# Fitting a minibinder to a RusA-like endonuclease

This site on the Lactococcus Holliday junction resolvase RusA-like endonuclease poses a problem of mixed chemistry. Its strands and loops set hydrophobic side chains beside charged and polar ones, and a binder has to cover the former without leaving the latter short of water or partners.

Target sequence: MKITLYPFKMPTTQQQKGVTKRNGKMIFYNRRGTSNPELKGLLKKHAPKAPIAKGVPIILNIVFTFKHQKKSLWGRYKPTRPDLDNLLKNLQDYMTKLGYYADDSQIVVLCASKFYGPKHSIEIEIEEVSNGSNRSHTG

Starting binder: GPEAKGARRKAAYRAQNKALREIQKKFLEGKFDPKADLEELERLLEEARKEEDPGEELIQRIKDFKAKAEEVVRASQ

Co-folded model of the target and the binder:
Amino acid sequence: MKITLYPFKMPTTQQQKGVTKRNGKMIFYNRRGTSNPELKGLLKKHAPKAPIAKGVPIILNIVFTFKHQKKSLWGRYKPTRPDLDNLLKNLQDYMTKLGYYADDSQIVVLCASKFYGPKHSIEIEIEEVSNGSNRSHTG
Amino acid sequence: GPEAKGARRKAAYRAQNKALREIQKKFLEGKFDPKADLEELERLLEEARKEEDPGEELIQRIKDFKAKAEEVVRASQ
């Protein structure tokens, strides 16, 4: 399957810090899994009726394009934050929970890239791998 | 202009990355054709290297997979 999402705001990374008060004391903690309800909603709209079955190998390809005002940067690689691995972790968590596939361990080939462009986009391609094996000649 | 150059680079990445993924899928499915698919991997590598702003990560992925596929082909002889 192939989908392209056009979020107004790209997902943020995990390195958010929270602060709270308990019994008059300030407690600092690291927040993980930043909520992005827009991305979740976009992915939910494209979710398949059933996940790719557990144990089926998949090839996942993702292209992140970040909006930039400077036209000379459009189509060039984006070598700045957010980090690609944090973006992937967030996206894969949503895709697993929304039933694109059963477990992210099914991903046997993962490809990802970041570019600048005229608007934010996330291109997602998922392919199932058939369990083909060569047997001996007497098969 | 710079807009056309950027669009051309992204389109080249998409096409080359897709061609690599198709060959990797063939390999994983046991449908790899050593003659045709190794030739295609070499063609992709040459094409990616000729880009004015080459994607070093894509080039390395093509190189690594081509080397792996060659090793498996030799081992199956």

None of these binders has been made or assayed; structures and outcomes alike are computed. The 77-residue binder meets the site mainly through its first helix. Each round makes swaps in the parent, the best binder so far, and target residues are always labelled as such.

1. We begin with aspartate in place of Pro2, which rests on target Ser72, and isoleucine in place of Leu45, off the interface in helix 2. With these swaps, predicted binding goes down. No reliable pose emerges, so contacts cannot tell us which is responsible.

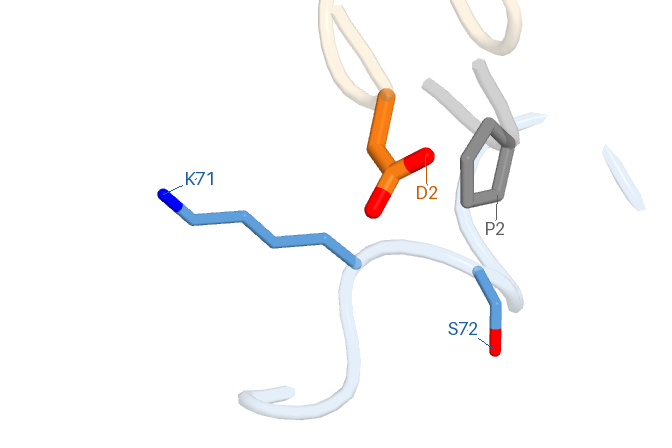
Aspartate in place of Pro2 near target Lys71 and Ser72, with the old side chain gray, the new one orange and target residues blue. Only one of the repeated predictions is pictured each time, with dashes for its possible hydrogen bonds; the discussion ignores those that don't recur across predictions.

2. Next come glutamate in place of Pro2 and serine in place of Asn17, which hydrogen-bonds from helix 1 to target Asn61. Provided both are present, the modelled hold tightens, and this becomes the parent. Glu2 lies against target Lys71 and Ser72, where its charge may suit the lysine. Ser17 only grazes target Asn61, perhaps making room for binder Arg21, which takes over the hydrogen bond.

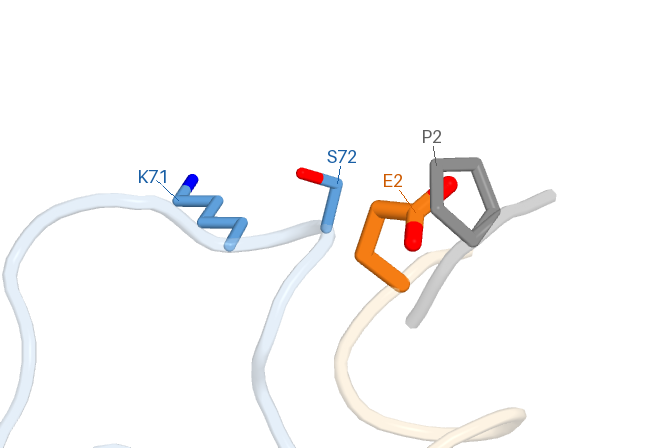
Glutamate in place of Pro2, with target Lys71 and Ser72.

3. Phenylalanine goes in place of Gly6, which skims target Trp74 and Gly75 from helix 1, and aspartate in place of Glu52, a loop residue with no steady partner. The prediction places the pair far below the parent. Docking is uncertain, leaving the loss unexplained.

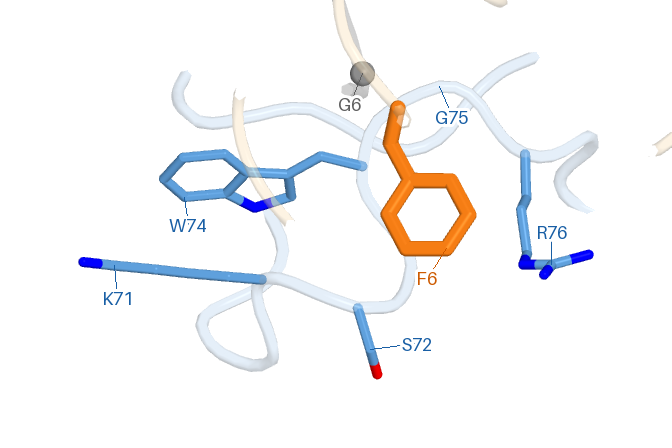
Phenylalanine in place of Gly6, with target Trp74, Gly75 and Arg76.

4. Helix 1 takes glutamine in place of Arg9, lysine in place of Arg21 and methionine in place of Lys25. Arg9 hydrogen-bonds to the backbone of target Trp74, while Arg21 and Lys25 cover target Ile59 and form salt bridges to target Glu125 and Glu127 respectively. Make these swaps and predicted binding drops steeply, with no dependable pose. Methionine cannot keep a salt bridge and lysine offers fewer hydrogen bonds than arginine, so lost polar pairing is a plausible cause.

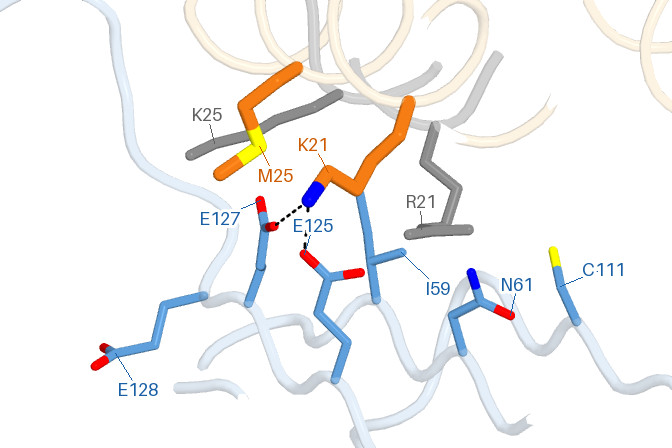
Lysine in place of Arg21 and methionine in place of Lys25, with target Ile59, Glu125 and Glu127.

5. Here we have glutamine in place of Glu2, tyrosine in place of Arg9 and asparagine in place of Ser17. The first two positions meet the target between Lys71 and Arg76; the third faces target Asn61. With all three present, the hold is expected to loosen. Asn17 regains its hydrogen bond, but Gln2 disengages, Tyr9 merely leans on target Arg76, and binder Tyr13 loses its bond to target Ser113. Those losses probably outweigh the gains.

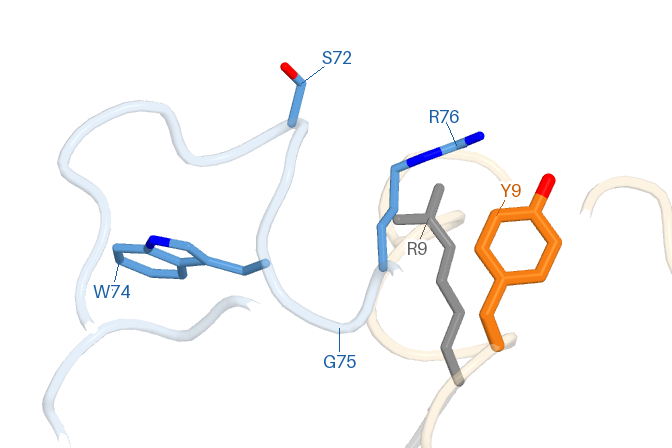
Tyrosine in place of Arg9, with target Trp74, Gly75 and Arg76.

6. Phenylalanine in place of Gly6 returns beside target Trp74, now with lysine in place of Ala36, off the interface in helix 2. The calculation puts this far below the parent, without a trustworthy pose. The swap shared with round 3 suggests that the ring is hard to accommodate in this parent.

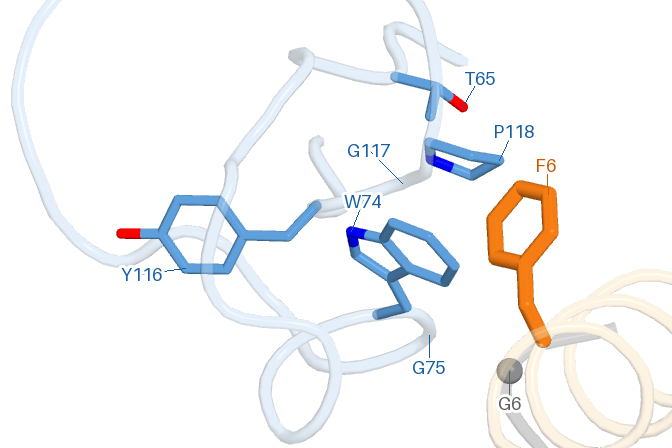
Phenylalanine in place of Gly6, with target Thr65, Trp74 and Pro118.

7. This round puts leucine in place of Tyr13, tryptophan in place of Arg21, tyrosine in place of Asp53 and lysine in place of Arg61. Tyr13 lies on target Tyr77, Ser113 and Phe115, both arginines touch target Cys111, and loop residue Asp53 brushes target Arg76 and Tyr77. If you make all four, predicted binding falls sharply. No pose is convincing, though removing Tyr13's hydroxyl and Arg21's charge is likely to be costly.

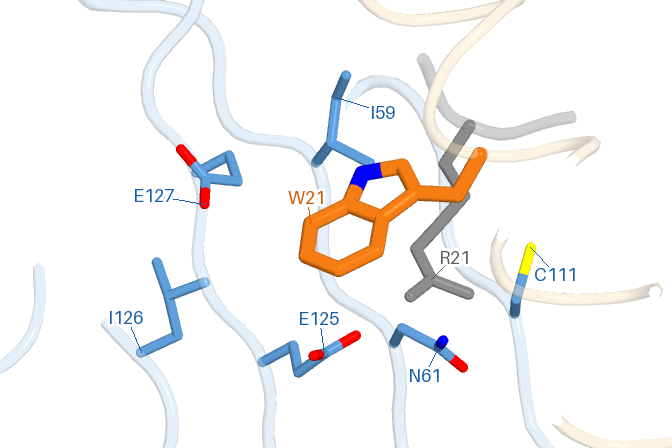
Tryptophan in place of Arg21, with target Asn61, Cys111 and Glu125.

8. Phenylalanine in place of Gly6 now comes with methionine in place of both Lys10 and Gln24. Lys10 hydrogen-bonds to target Thr65 and lies on target Phe115; Gln24 grazes target Val109. Given all three, the predicted hold tightens, and we have a new parent. Phe6 nestles among target Thr65, Trp74, Gly75, Gly117 and Pro118, Met10 keeps the contact with target Phe115, and Met24 stays marginal. Possibly an uncharged neighbour one helical turn away lets the ring settle where lysine did not, but no variant isolates that.

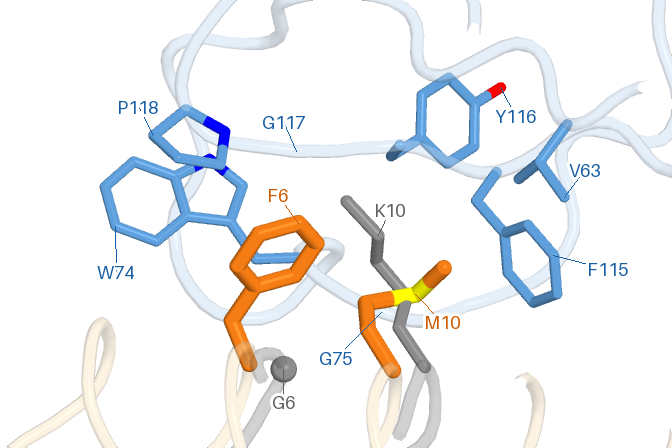
Phenylalanine in place of Gly6 and methionine in place of Lys10, with target Trp74, Phe115 and Pro118.

9. Further along helix 1 come glutamate in place of Lys18, aspartate in place of Arg21 and glycine in place of Glu29. Between them, the basic residues pair with target Glu125 and Glu127, while Glu29 hydrogen-bonds to target Ser130. Make these swaps and computed binding goes far down, leaving no credible pose. Carboxylates would now face carboxylates, so repulsion is likely, and glycine may also weaken the helix.

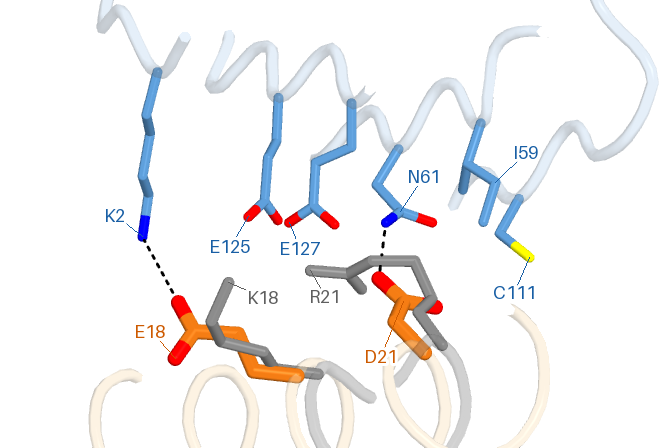
Aspartate in place of Arg21 and glutamate in place of Lys18, with target Glu125 and Glu127.

10. Valine goes in place of Arg14, the salt-bridge partner of target Glu123, and phenylalanine in place of Leu28, which sits on target Ile59 and Val129. With both made, predicted binding drops heavily. The pose is unresolved; the lost charge or crowding by the ring could be responsible.

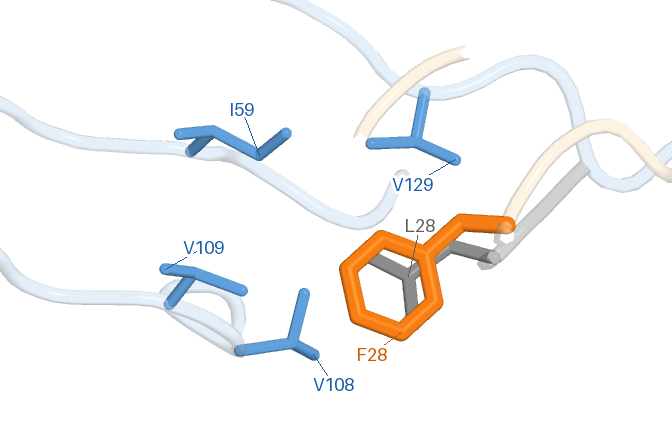
Phenylalanine in place of Leu28, with target Ile59 and Val129.

11. Now take asparagine in place of Arg9, arginine in place of Lys25 and valine in place of Gly55. Arg9 bonds to the backbone of target Gly75, Lys25 pairs with target Glu127, and loop residue Gly55 skims target Tyr77. With these present, the modelled hold loosens greatly. Arg25 preserves the lysine's contacts and Val55 reaches target Tyr77 and Phe115, but Asn9 loses the backbone bond, probably because it is too short. Valine may also strain the loop.

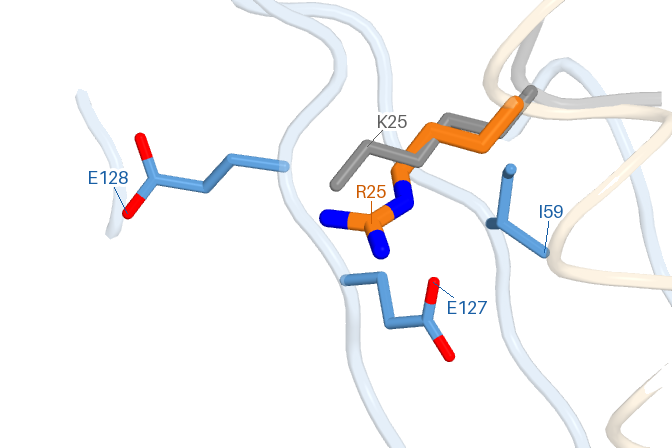
Arginine in place of Lys25, with target Ile59 and Glu127.

12. Arginine goes in place of both Glu3, which lies on target Trp74, and Glu57, which grazes target Leu84, Ala112 and Ser113 from helix 3. The prediction places this about level with the parent, which stays. Arg3 still covers the tryptophan and Arg57 remains peripheral, suggesting that neither position depends much on charge.

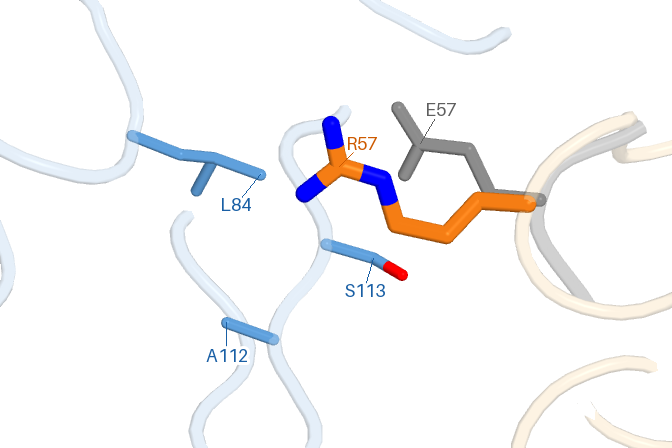
Arginine in place of Glu57, with target Leu84, Ala112 and Ser113.

13. The swaps are isoleucine in place of both Glu3 and Ala48, aspartate in place of Glu52 and glutamine in place of Arg61. Glu3 touches target Trp74, Ala48 is off the interface, Glu52 brushes target Arg76, and Arg61 rests on target Cys111. Make all four and predicted binding goes up, so they carry forward. Ile3 spans target Trp74 and Pro118, while the other three make little or no contact. Better hydrophobic cover is a reasonable explanation, though the credit cannot be divided.

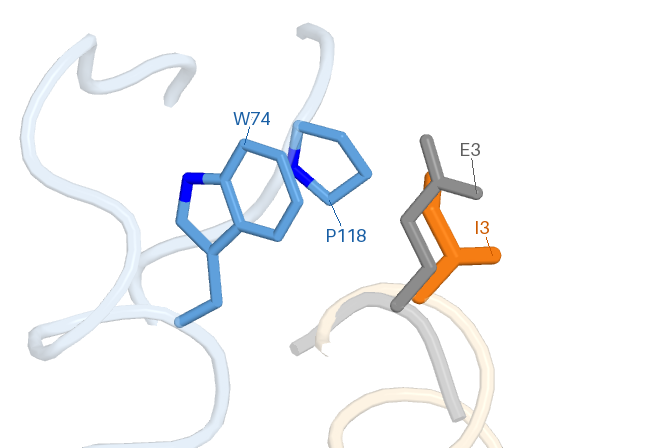
Isoleucine in place of Glu3, with target Trp74 and Pro118.

14. Aspartate goes in place of Lys31, a loop residue without a steady partner, and phenylalanine in place of Leu58, which just reaches target Tyr77 from helix 3. Provided both are present, the computed hold tightens, making this the parent. Neither gains a contact, although binder Tyr13 now settles against target Ser113. The effect may be indirect; the contacts hardly explain it.

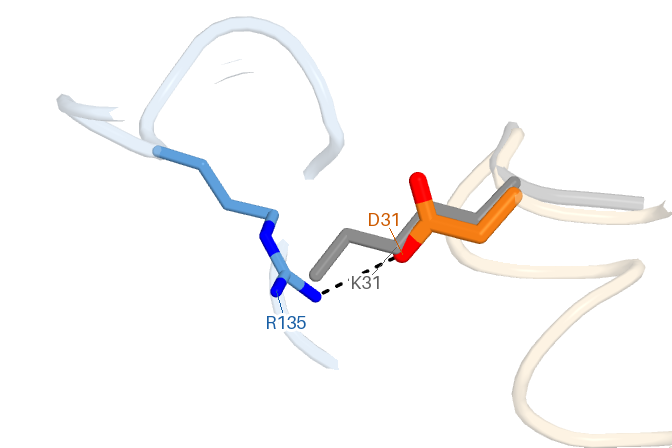
Aspartate in place of Lys31, with target Arg135.

15. Next are tyrosine in place of Phe6, in its niche beside target Trp74, and phenylalanine in place of Gly55, near target Tyr77. The calculation ranks them far below the parent. Tyr6 loses touch with target Thr65. Phe55 meets target Tyr77 and Phe115, but binder Asp52 and Asp53 give up contacts that the parent makes with target Arg76, including a salt bridge. The hydroxyl may fit poorly, or the loop may need glycine, as round 11 also suggests.

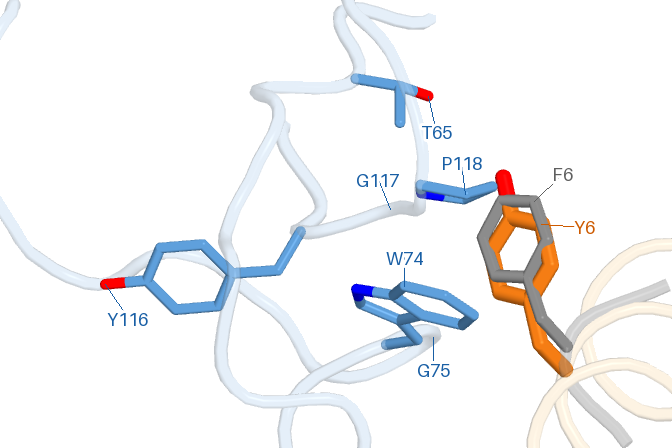
Tyrosine in place of Phe6, with target Thr65, Trp74 and Pro118.

16. Tryptophan goes in place of Met10, phenylalanine in place of Tyr13 and asparagine in place of Asp52. Met10 and Tyr13 share target Phe115, and Asp52 pairs with target Arg76. If you make these swaps, predicted binding falls a long way, and no pose can be trusted. Added bulk, the missing hydroxyl for target Ser113 and the lost charge could each contribute.

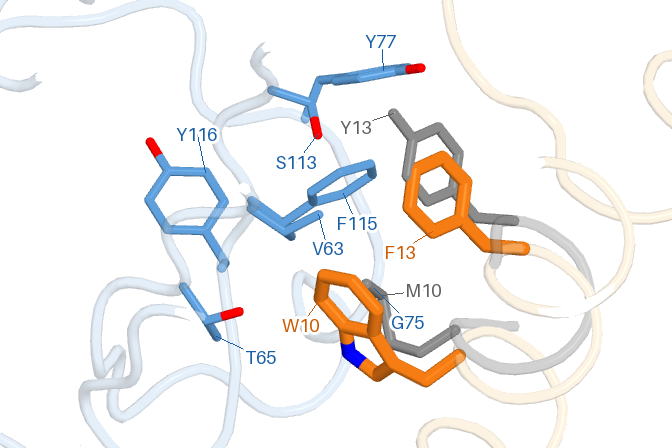
Phenylalanine in place of Tyr13 and tryptophan in place of Met10, with target Ser113 and Phe115.

17. Two starting residues return: glycine in place of Phe6, beside target Trp74 and Pro118, and arginine in place of Gln61, which grazes target Leu110 and Cys111. With both present, the hold is predicted to loosen. Arg61 again rests on target Cys111, but Gly6 only skims target Trp74 and Gly75. Emptying the ring's niche is the likelier cause.

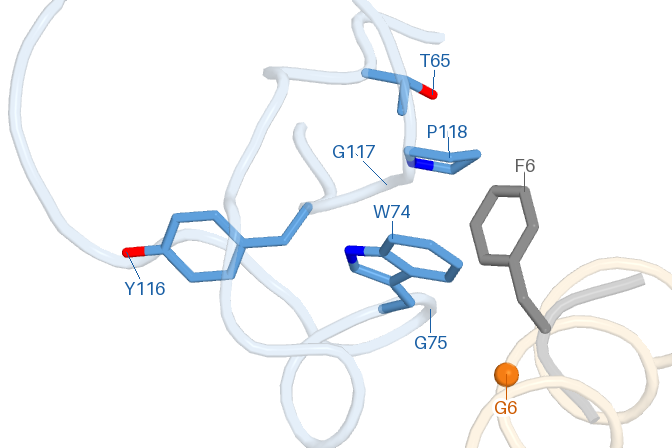
Glycine in place of Phe6, with target Trp74, Gly75 and Pro118.

The best design is the parent from round 14, which carries the swaps of rounds 2, 8, 13 and 14. It is predicted to bind far better than the start, and its interface is modelled with confidence.

Final binder: GEIAKFARRMAAYRAQSKALREIMKKFLEGDFDPKADLEELERLLEEIRKEDDPGEEFIQQIKDFKAKAEEVVRASQ

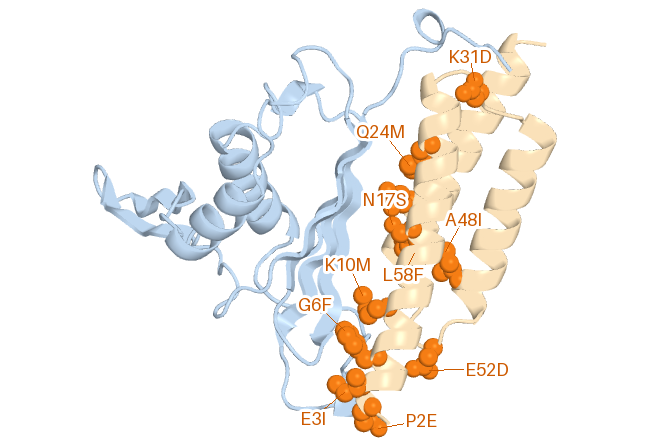
The whole final complex, with the target pale blue, the binder pale orange and side chains that differ from the start as orange spheres.

For this target, the predictions favor a first helix whose chemistry changes along its length. Near its start they favor hydrophobic side chains: Ile3 and Phe6 against target Trp74 and Pro118, and Met10 on target Phe115. Phe6 appears in improved designs only alongside Met10 and Met24. Nearby, Arg9 supplies a long hydrogen-bond donor for the target's loop backbone, and Tyr13 offers a ring for target Phe115 and a hydroxyl for target Ser113.

Further along, the models favor long basic side chains at 14, 21 and 25, opposite target Glu123, Glu125 and Glu127, with a small serine at 17. Leu28 covers target Ile59 and Val129, Glu29 bonds to target Ser130, and the loop's Asp52 and Asp53 pair with target Arg76. Because every round combines swaps, these preferences are inferences. Still, the predictions argue against neutralizing or reversing the basic stripe, replacing Arg9 or Tyr13, and adding bulk at Met10, Leu28 or Gly55.